# Mutating a minibinder against a clostridial DUF739 protein

The target is a DUF739 family protein from Clostridia, possibly a single domain of it.

Target sequence: MDYIFDYSKLKGRTKEQGWTQEAIAERIGISSSAYSTKINNIYEFTQNEIIAIIDCLDIPINEIPAYFFTEKVQKTKQKERTMMNERN

Starting binder sequence: SDEEFKRILRRIKNLLKQAEKNLDKLEKLKKKRKNDEEYKKKIRKIKIRIVFLVTRIELDVEVIEQSEDFKVEEEDLERFKKILERVKKLMSQ

All structures and outcomes here are computed by a structural model, so they are plausible predictions that no measurement has confirmed.

## Design 1: L59I/D60S

Q: In the binder's second helix, Leu59 packs against the target's Tyr3, Phe5 and Phe69, and both it and Asp60 make backbone hydrogen bonds with Tyr3. Asp60 adds a further bond to that tyrosine. How does L59I/D60S compare with the start, our first working design?

A: Predicted affinity falls sharply. Ile59 keeps leucine's partners, but Ser60 has no steady contact, and the binder shifts, losing its salt bridges to the target's Asp2. Serine may be too short to hold Tyr3, though either mutation could contribute.

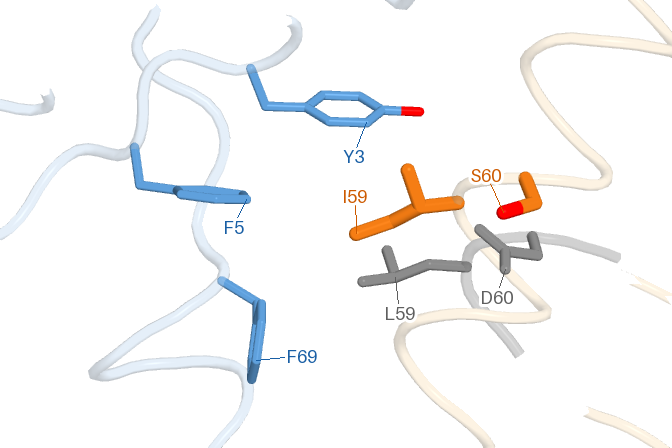
L59I/D60S beside the target's Tyr3, Phe5 and Phe69, with old side chains in gray, new ones in orange and target residues in blue. The close-ups each come from a single predicted structure, whose polar contacts are dashed; the discussion ignores those that don't recur across predictions.

## Design 2: R7Q/R56Q

Q: Arg7, in the binder's first helix, forms a salt bridge with the target's Asp2. Arg56, in the second, pairs with the target's Glu44 and lies against Phe69. What happens when both become glutamine?

A: The design comes out behind in the prediction. Neither glutamine finds a lasting partner, and in the shifted pose the binder's Leu59 leaves the target's Phe69. Neutral amides cannot replace salt bridges, a possible cause, but the two mutations' effects are not separated.

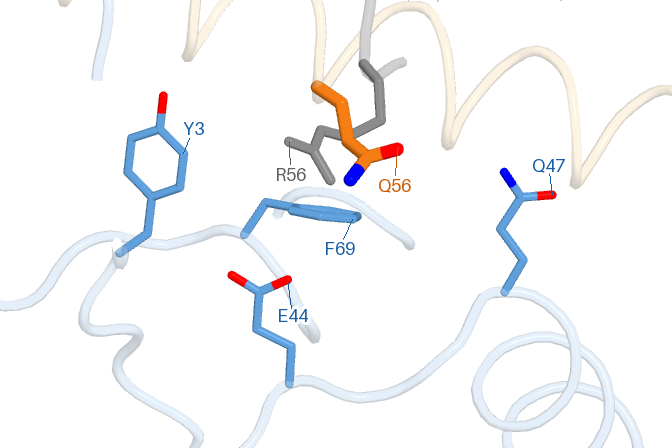
R56Q with the target's Tyr3, Glu44, Gln47 and Phe69.

## Design 3: D60T

Q: The binder's Asp60 hydrogen-bonds to the target's Tyr3. What does threonine do in its place?

A: Computed binding goes down. Thr60 only grazes Tyr3, the pose moves, and the salt bridges to the target's Asp2 disappear. A small hydroxyl side chain apparently cannot reproduce the carboxylate's hydrogen bonding, which may help position the target's N-terminal stretch.

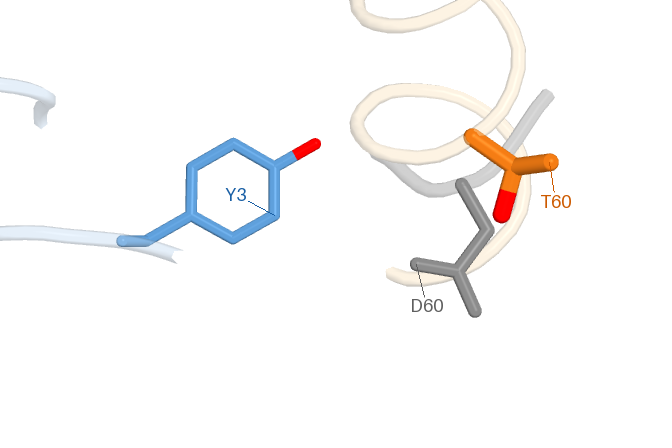
D60T next to the target's Tyr3.

## Design 4: E4R

Q: Glu4, in the binder's first helix, sits near the target's Asp2, which is also negative. What follows from reversing the binder's charge with E4R?

A: Predicted affinity is essentially unchanged. Arg4 makes a salt bridge with Asp2 and a hydrogen bond to its backbone. The binder's Arg7 and Arg11 already pair with that aspartate, so another positive charge may add little.

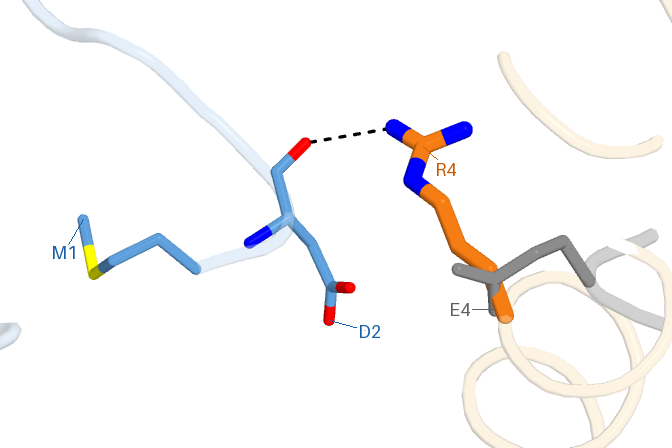
E4R near the target's Met1 and Asp2.

## Design 5: R49Y

Q: Arg49, on the binder's second helix, hydrogen-bonds to the target's Asn48. How does tyrosine fare here?

A: The two designs are about level in the prediction. The pose shifts, and Tyr49 rests against the target's Gln47 in place of bonding to Asn48. The new packing may roughly repay the lost hydrogen bond.

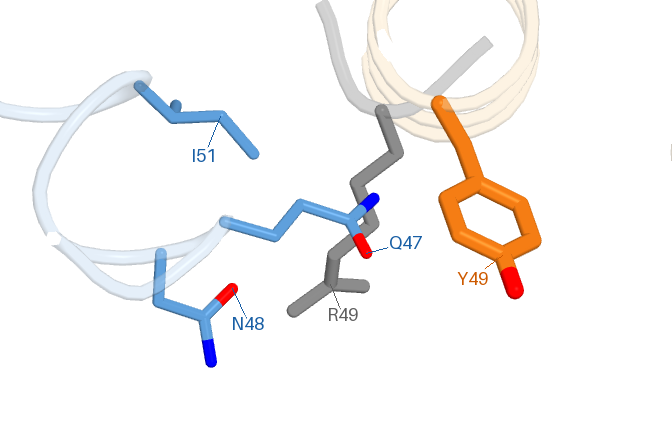
R49Y with the target's Gln47, Asn48 and Ile51.

## Design 6: K45L/D60N

Q: On the binder's second helix, Lys45 packs against the target's Ile51, and Asp60 bonds to the target's Tyr3. What is the effect of K45L/D60N?

A: The result is a predicted loss. Leu45 hardly reaches Ile51, Asn60 hardly reaches Tyr3, and the binder shifts out of its salt bridges with the target's Asp2. The resemblance to D60T points toward position 60, without excluding a cost from the leucine.

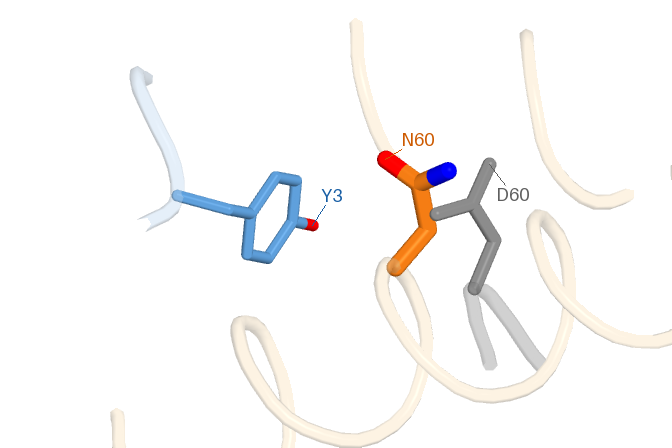
D60N beside the target's Tyr3.

## Design 7: R44K

Q: Arg44, in the binder's second helix, forms a salt bridge with the target's Asp55. What happens with lysine, the shorter positive residue?

A: Computed binding holds steady. Lys44 gives up the bridge and merely brushes the target's Asp58 and Ile61, while the binder's Arg49 gains a hydrogen bond to the target's Gln47. The original bridge seems dispensable.

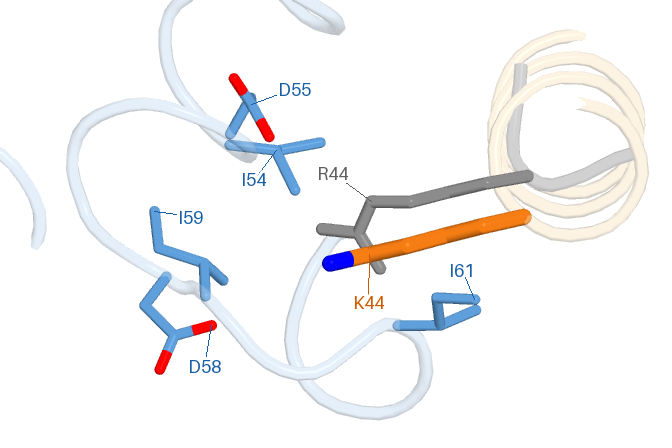
R44K among the target's Ile54, Asp55, Asp58, Ile59 and Ile61.

## Design 8: R44Y

Q: What if the binder's Arg44, the partner of the target's Asp55, becomes an uncharged aromatic residue through R44Y?

A: There is no appreciable predicted change. Tyr44 leans on the target's Ile61 and makes no salt bridge. Together with the lysine result, this suggests a tolerant position, perhaps because a solvent-exposed charge pair is worth little.

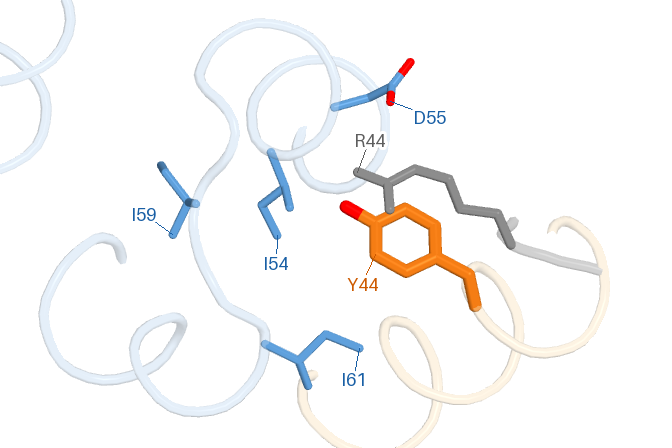
R44Y with the target's Ile54, Asp55, Ile59 and Ile61.

## Design 9: R49Y/V51L

Q: The binder's Arg49 bonds to the target's Asn48, while its Val51, on the same helix, nestles against the target's Ile61, Ile64 and Pro65. How does R49Y/V51L compare with the working design?

A: It is far inferior by the score. Tyr49 again lies on the target's Gln47, but Leu51 retains only Ile61, and the binder is displaced. Since R49Y alone is neutral, V51L is the likelier cause: leucine may be too long for the space valine fills.

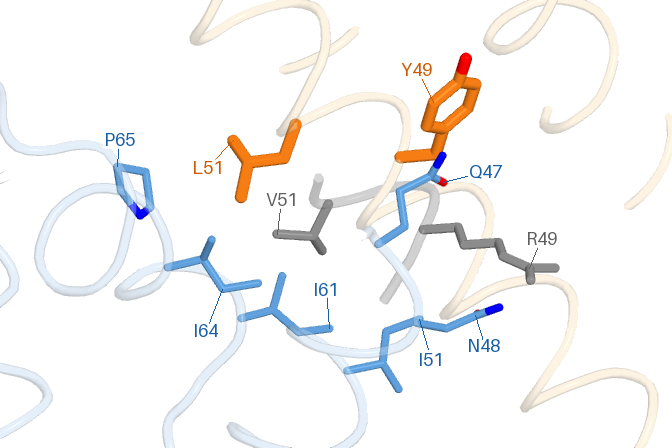
R49Y/V51L with the target's Gln47, Asn48, Ile51, Ile61, Ile64 and Pro65.

## Design 10: R56N/L59R

Q: The binder's Arg56 contacts the target's Glu44 and Phe69, and its Leu59 sits against the target's Tyr3, Phe5 and Phe69. What comes of R56N/L59R?

A: The predicted loss is large. Asn56 has no stable contact, and Arg59 keeps its packing on Tyr3 and Phe5 but loses Phe69 and the backbone bond as the pose changes. Removing a salt bridge and placing a charge among aromatic rings could both be costly.

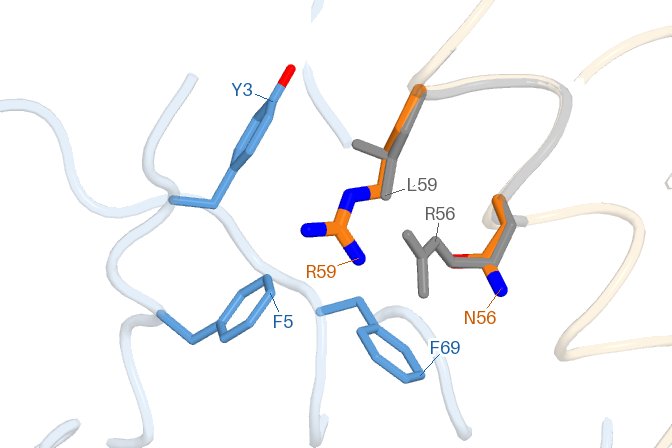
R56N/L59R near the target's Tyr3, Phe5 and Phe69, with the old binder laid onto the new pose.

## Design 11: F52I

Q: Phe52, in the middle of the binder's second helix, packs against the target's Gln47, Ile50 and Phe69. What does replacing its ring with isoleucine do?

A: Predicted affinity rises, and the F52I binder becomes the working design. Ile52 touches the same target residues in a shifted pose, so the contacts alone do not explain the gain. A smaller hydrophobic side chain may let the helix settle more comfortably.

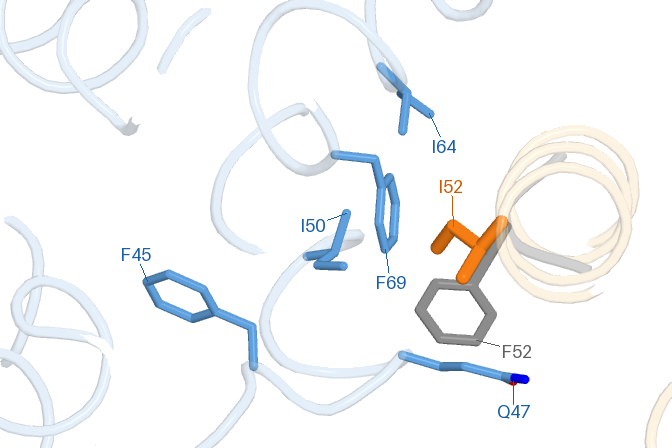
F52I with the target's Phe45, Gln47, Ile50, Ile64 and Phe69.

## Design 12: R7L/L59R

Q: In the working design, which now carries F52I, Arg7 pairs with the target's Asp2, and Leu59 touches the target's Tyr3, Phe5, Phe69 and Glu71. How does R7L/L59R fare?

A: It comes out far behind in the prediction. Leu7 has no steady partner, and the pose shifts. Arg59 holds Tyr3 and bonds to the backbone of Phe69, but packs on neither phenylalanine. Both designs containing L59R do very poorly, suggesting that this patch prefers a nonpolar residue, although neither tests the mutation alone.

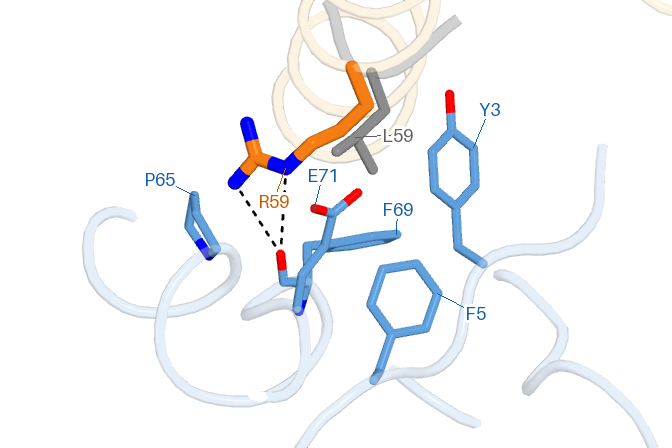
L59R with the target's Tyr3, Phe5, Pro65, Phe69 and Glu71.

## Design 13: D60N

Q: The binder's Asp60 still hydrogen-bonds to the target's Tyr3. What happens when asparagine, similar in shape but neutral, is the only mutation?

A: Computed binding drops. Asn60 loses the hydrogen bonds and makes only slight contact with Tyr3. Because size is nearly preserved, the carboxylate itself probably matters, being a stronger hydrogen-bond acceptor than an amide. This also fits the serine and threonine results.

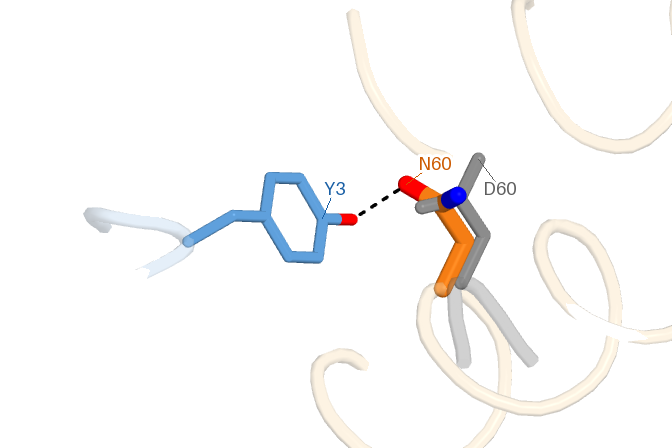
D60N alongside the target's Tyr3.

## Design 14: R7T

Q: The binder's Arg7 shares the target's Asp2 with the binder's Arg11. What does R7T do on its own?

A: The design ties with the working design in the prediction. Thr7 makes no lasting contact, and Arg11 loses its bridge too. These charge pairs therefore seem to contribute little, and the earlier losses involving position 7 more likely stem from the accompanying mutations at 56 and 59.

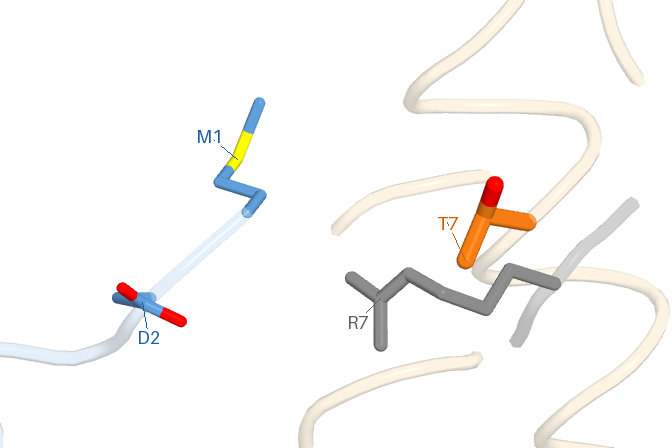
R7T near the target's Met1 and Asp2.

## Design 15: R44F/I52Q

Q: The binder's Arg44 pairs with the target's Asp55, and its Ile52 packs against the target's Gln47, Ile50 and Phe69. What is the effect of R44F/I52Q?

A: Predicted affinity falls steeply. The model cannot place the binder reliably, so the new contacts are unknown. Position 44 accepts the similar tyrosine, which casts suspicion on I52Q: a polar amide would suit that largely hydrophobic patch poorly. The pairing leaves this unproven.

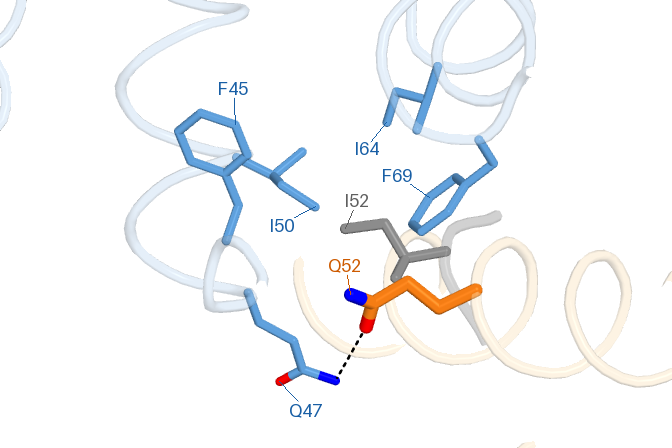
I52Q with the target's Phe45, Gln47, Ile50, Ile64 and Phe69.

## Design 16: R7L/R56D

Q: The binder's Arg7 bridges to the target's Asp2, while its Arg56 bridges to the target's Glu44 and rests on Phe69. How does R7L/R56D compare?

A: It is inferior by the score. Leu7 finds no steady contact, and Asp56 only skims Phe69, with no bridge to Glu44. Given the neutral R7T result, position 56 is the likelier source. Aspartate, like glutamine and asparagine, lacks arginine's reach and positive charge.

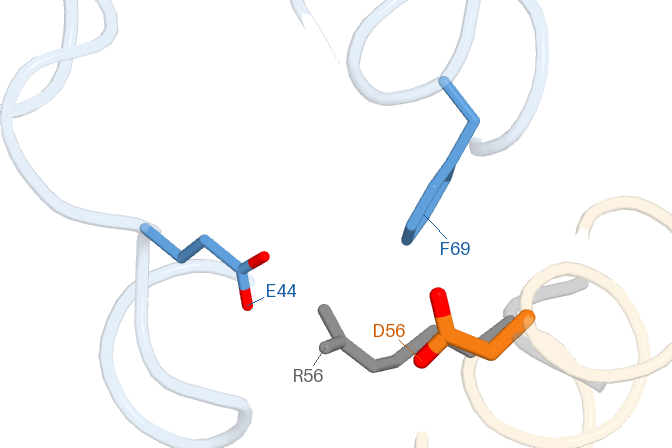
R56D beside the target's Glu44 and Phe69.

## Design 17: L59A

Q: The binder's Leu59 spans the target's Tyr3, Phe5, Phe69 and Glu71, with a backbone hydrogen bond to Tyr3. What happens when it is trimmed to alanine?

A: Computed binding goes down by a wide margin. Ala59 retains only packing against Tyr3. This single mutation shows the position's weight in the model, probably because a methyl group cannot fill the space between the aromatic rings.

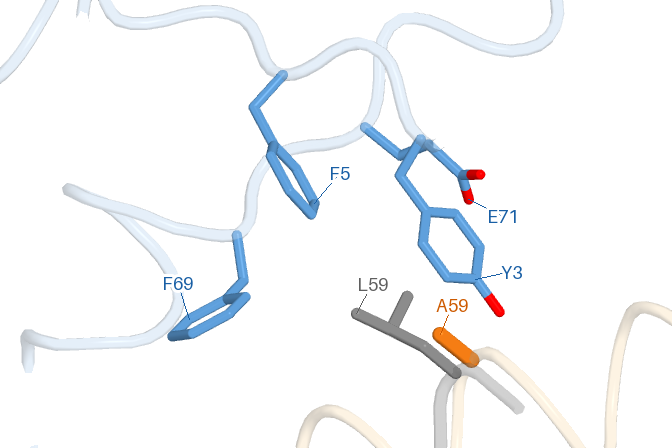
L59A with the target's Tyr3, Phe5, Phe69 and Glu71.

## Design 18: K45E/E75D

Q: The binder's Lys45 lies against the target's Ile51, while Glu75, in the binder's third helix, has no steady target contact. What does K45E/E75D do?

A: It brings a predicted gain and becomes the working design. Glu45 still packs on Ile51, Asp75 stays off the target, and the binder's Arg49 gains packing and a hydrogen bond with the target's Gln47. Glu45 might steady Arg49 from one helical turn away, but neither mutation is tested alone, and Arg49 makes similar contacts in designs that show no gain.

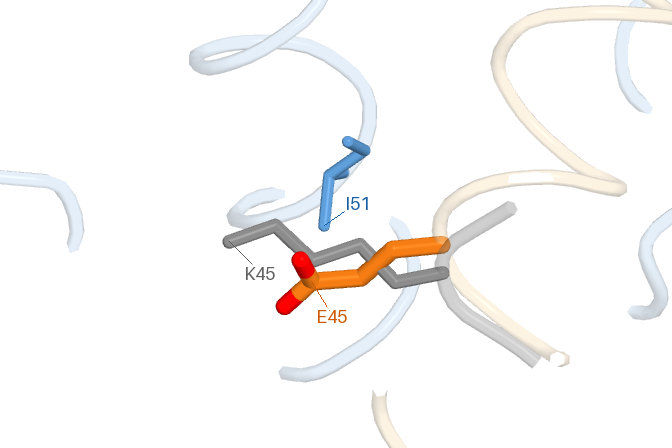
K45E next to the target's Ile51.

## The final design

The best design overall carries K45E/F52I/E75D. It comes out far ahead of the start in the prediction, and its interface is modelled with confidence.

Final binder sequence: SDEEFKRILRRIKNLLKQAEKNLDKLEKLKKKRKNDEEYKKKIREIKIRIVILVTRIELDVEVIEQSEDFKVEEDDLERFKKILERVKKLMSQ

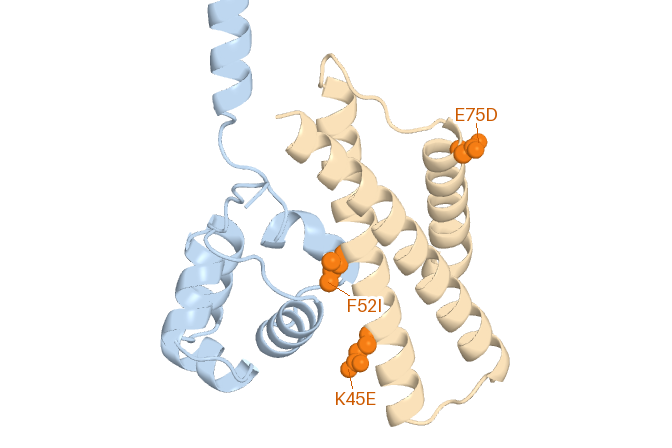
The whole final complex, with the target in pale blue, the binder in pale orange and the side chains that differ from the start as orange spheres.

## What this target wants from a binder

The predictions favor a helix that lays well-fitted aliphatic side chains along the target's hydrophobic surface. Binder Leu59 fills the space by the target's Tyr3, Phe5 and Phe69. At binder position 52, isoleucine is preferred to phenylalanine against the target's Ile50 and Phe69, and compact Val51 appears to suit the target's Ile61, Ile64 and Pro65. The binder's Ile48, Thr55 and Val63 extend this face but remain untested.

Among polar contacts, the model favors binder Asp60 bonding to the target's Tyr3 and, less certainly, binder Arg56 reaching the target's Glu44. Binder positions 4, 7, 44 and 49 each accept substitution with little predicted effect, and the benefit of Glu45 is established only together with Asp75.

The predictions argue against shrinking binder residue 59 to alanine or replacing Asp60 with a neutral polar residue. Evidence from paired mutations also discourages a charge at 59, a polar side chain at 52, a longer one at 51, and a shorter, neutral or acidic one at 56.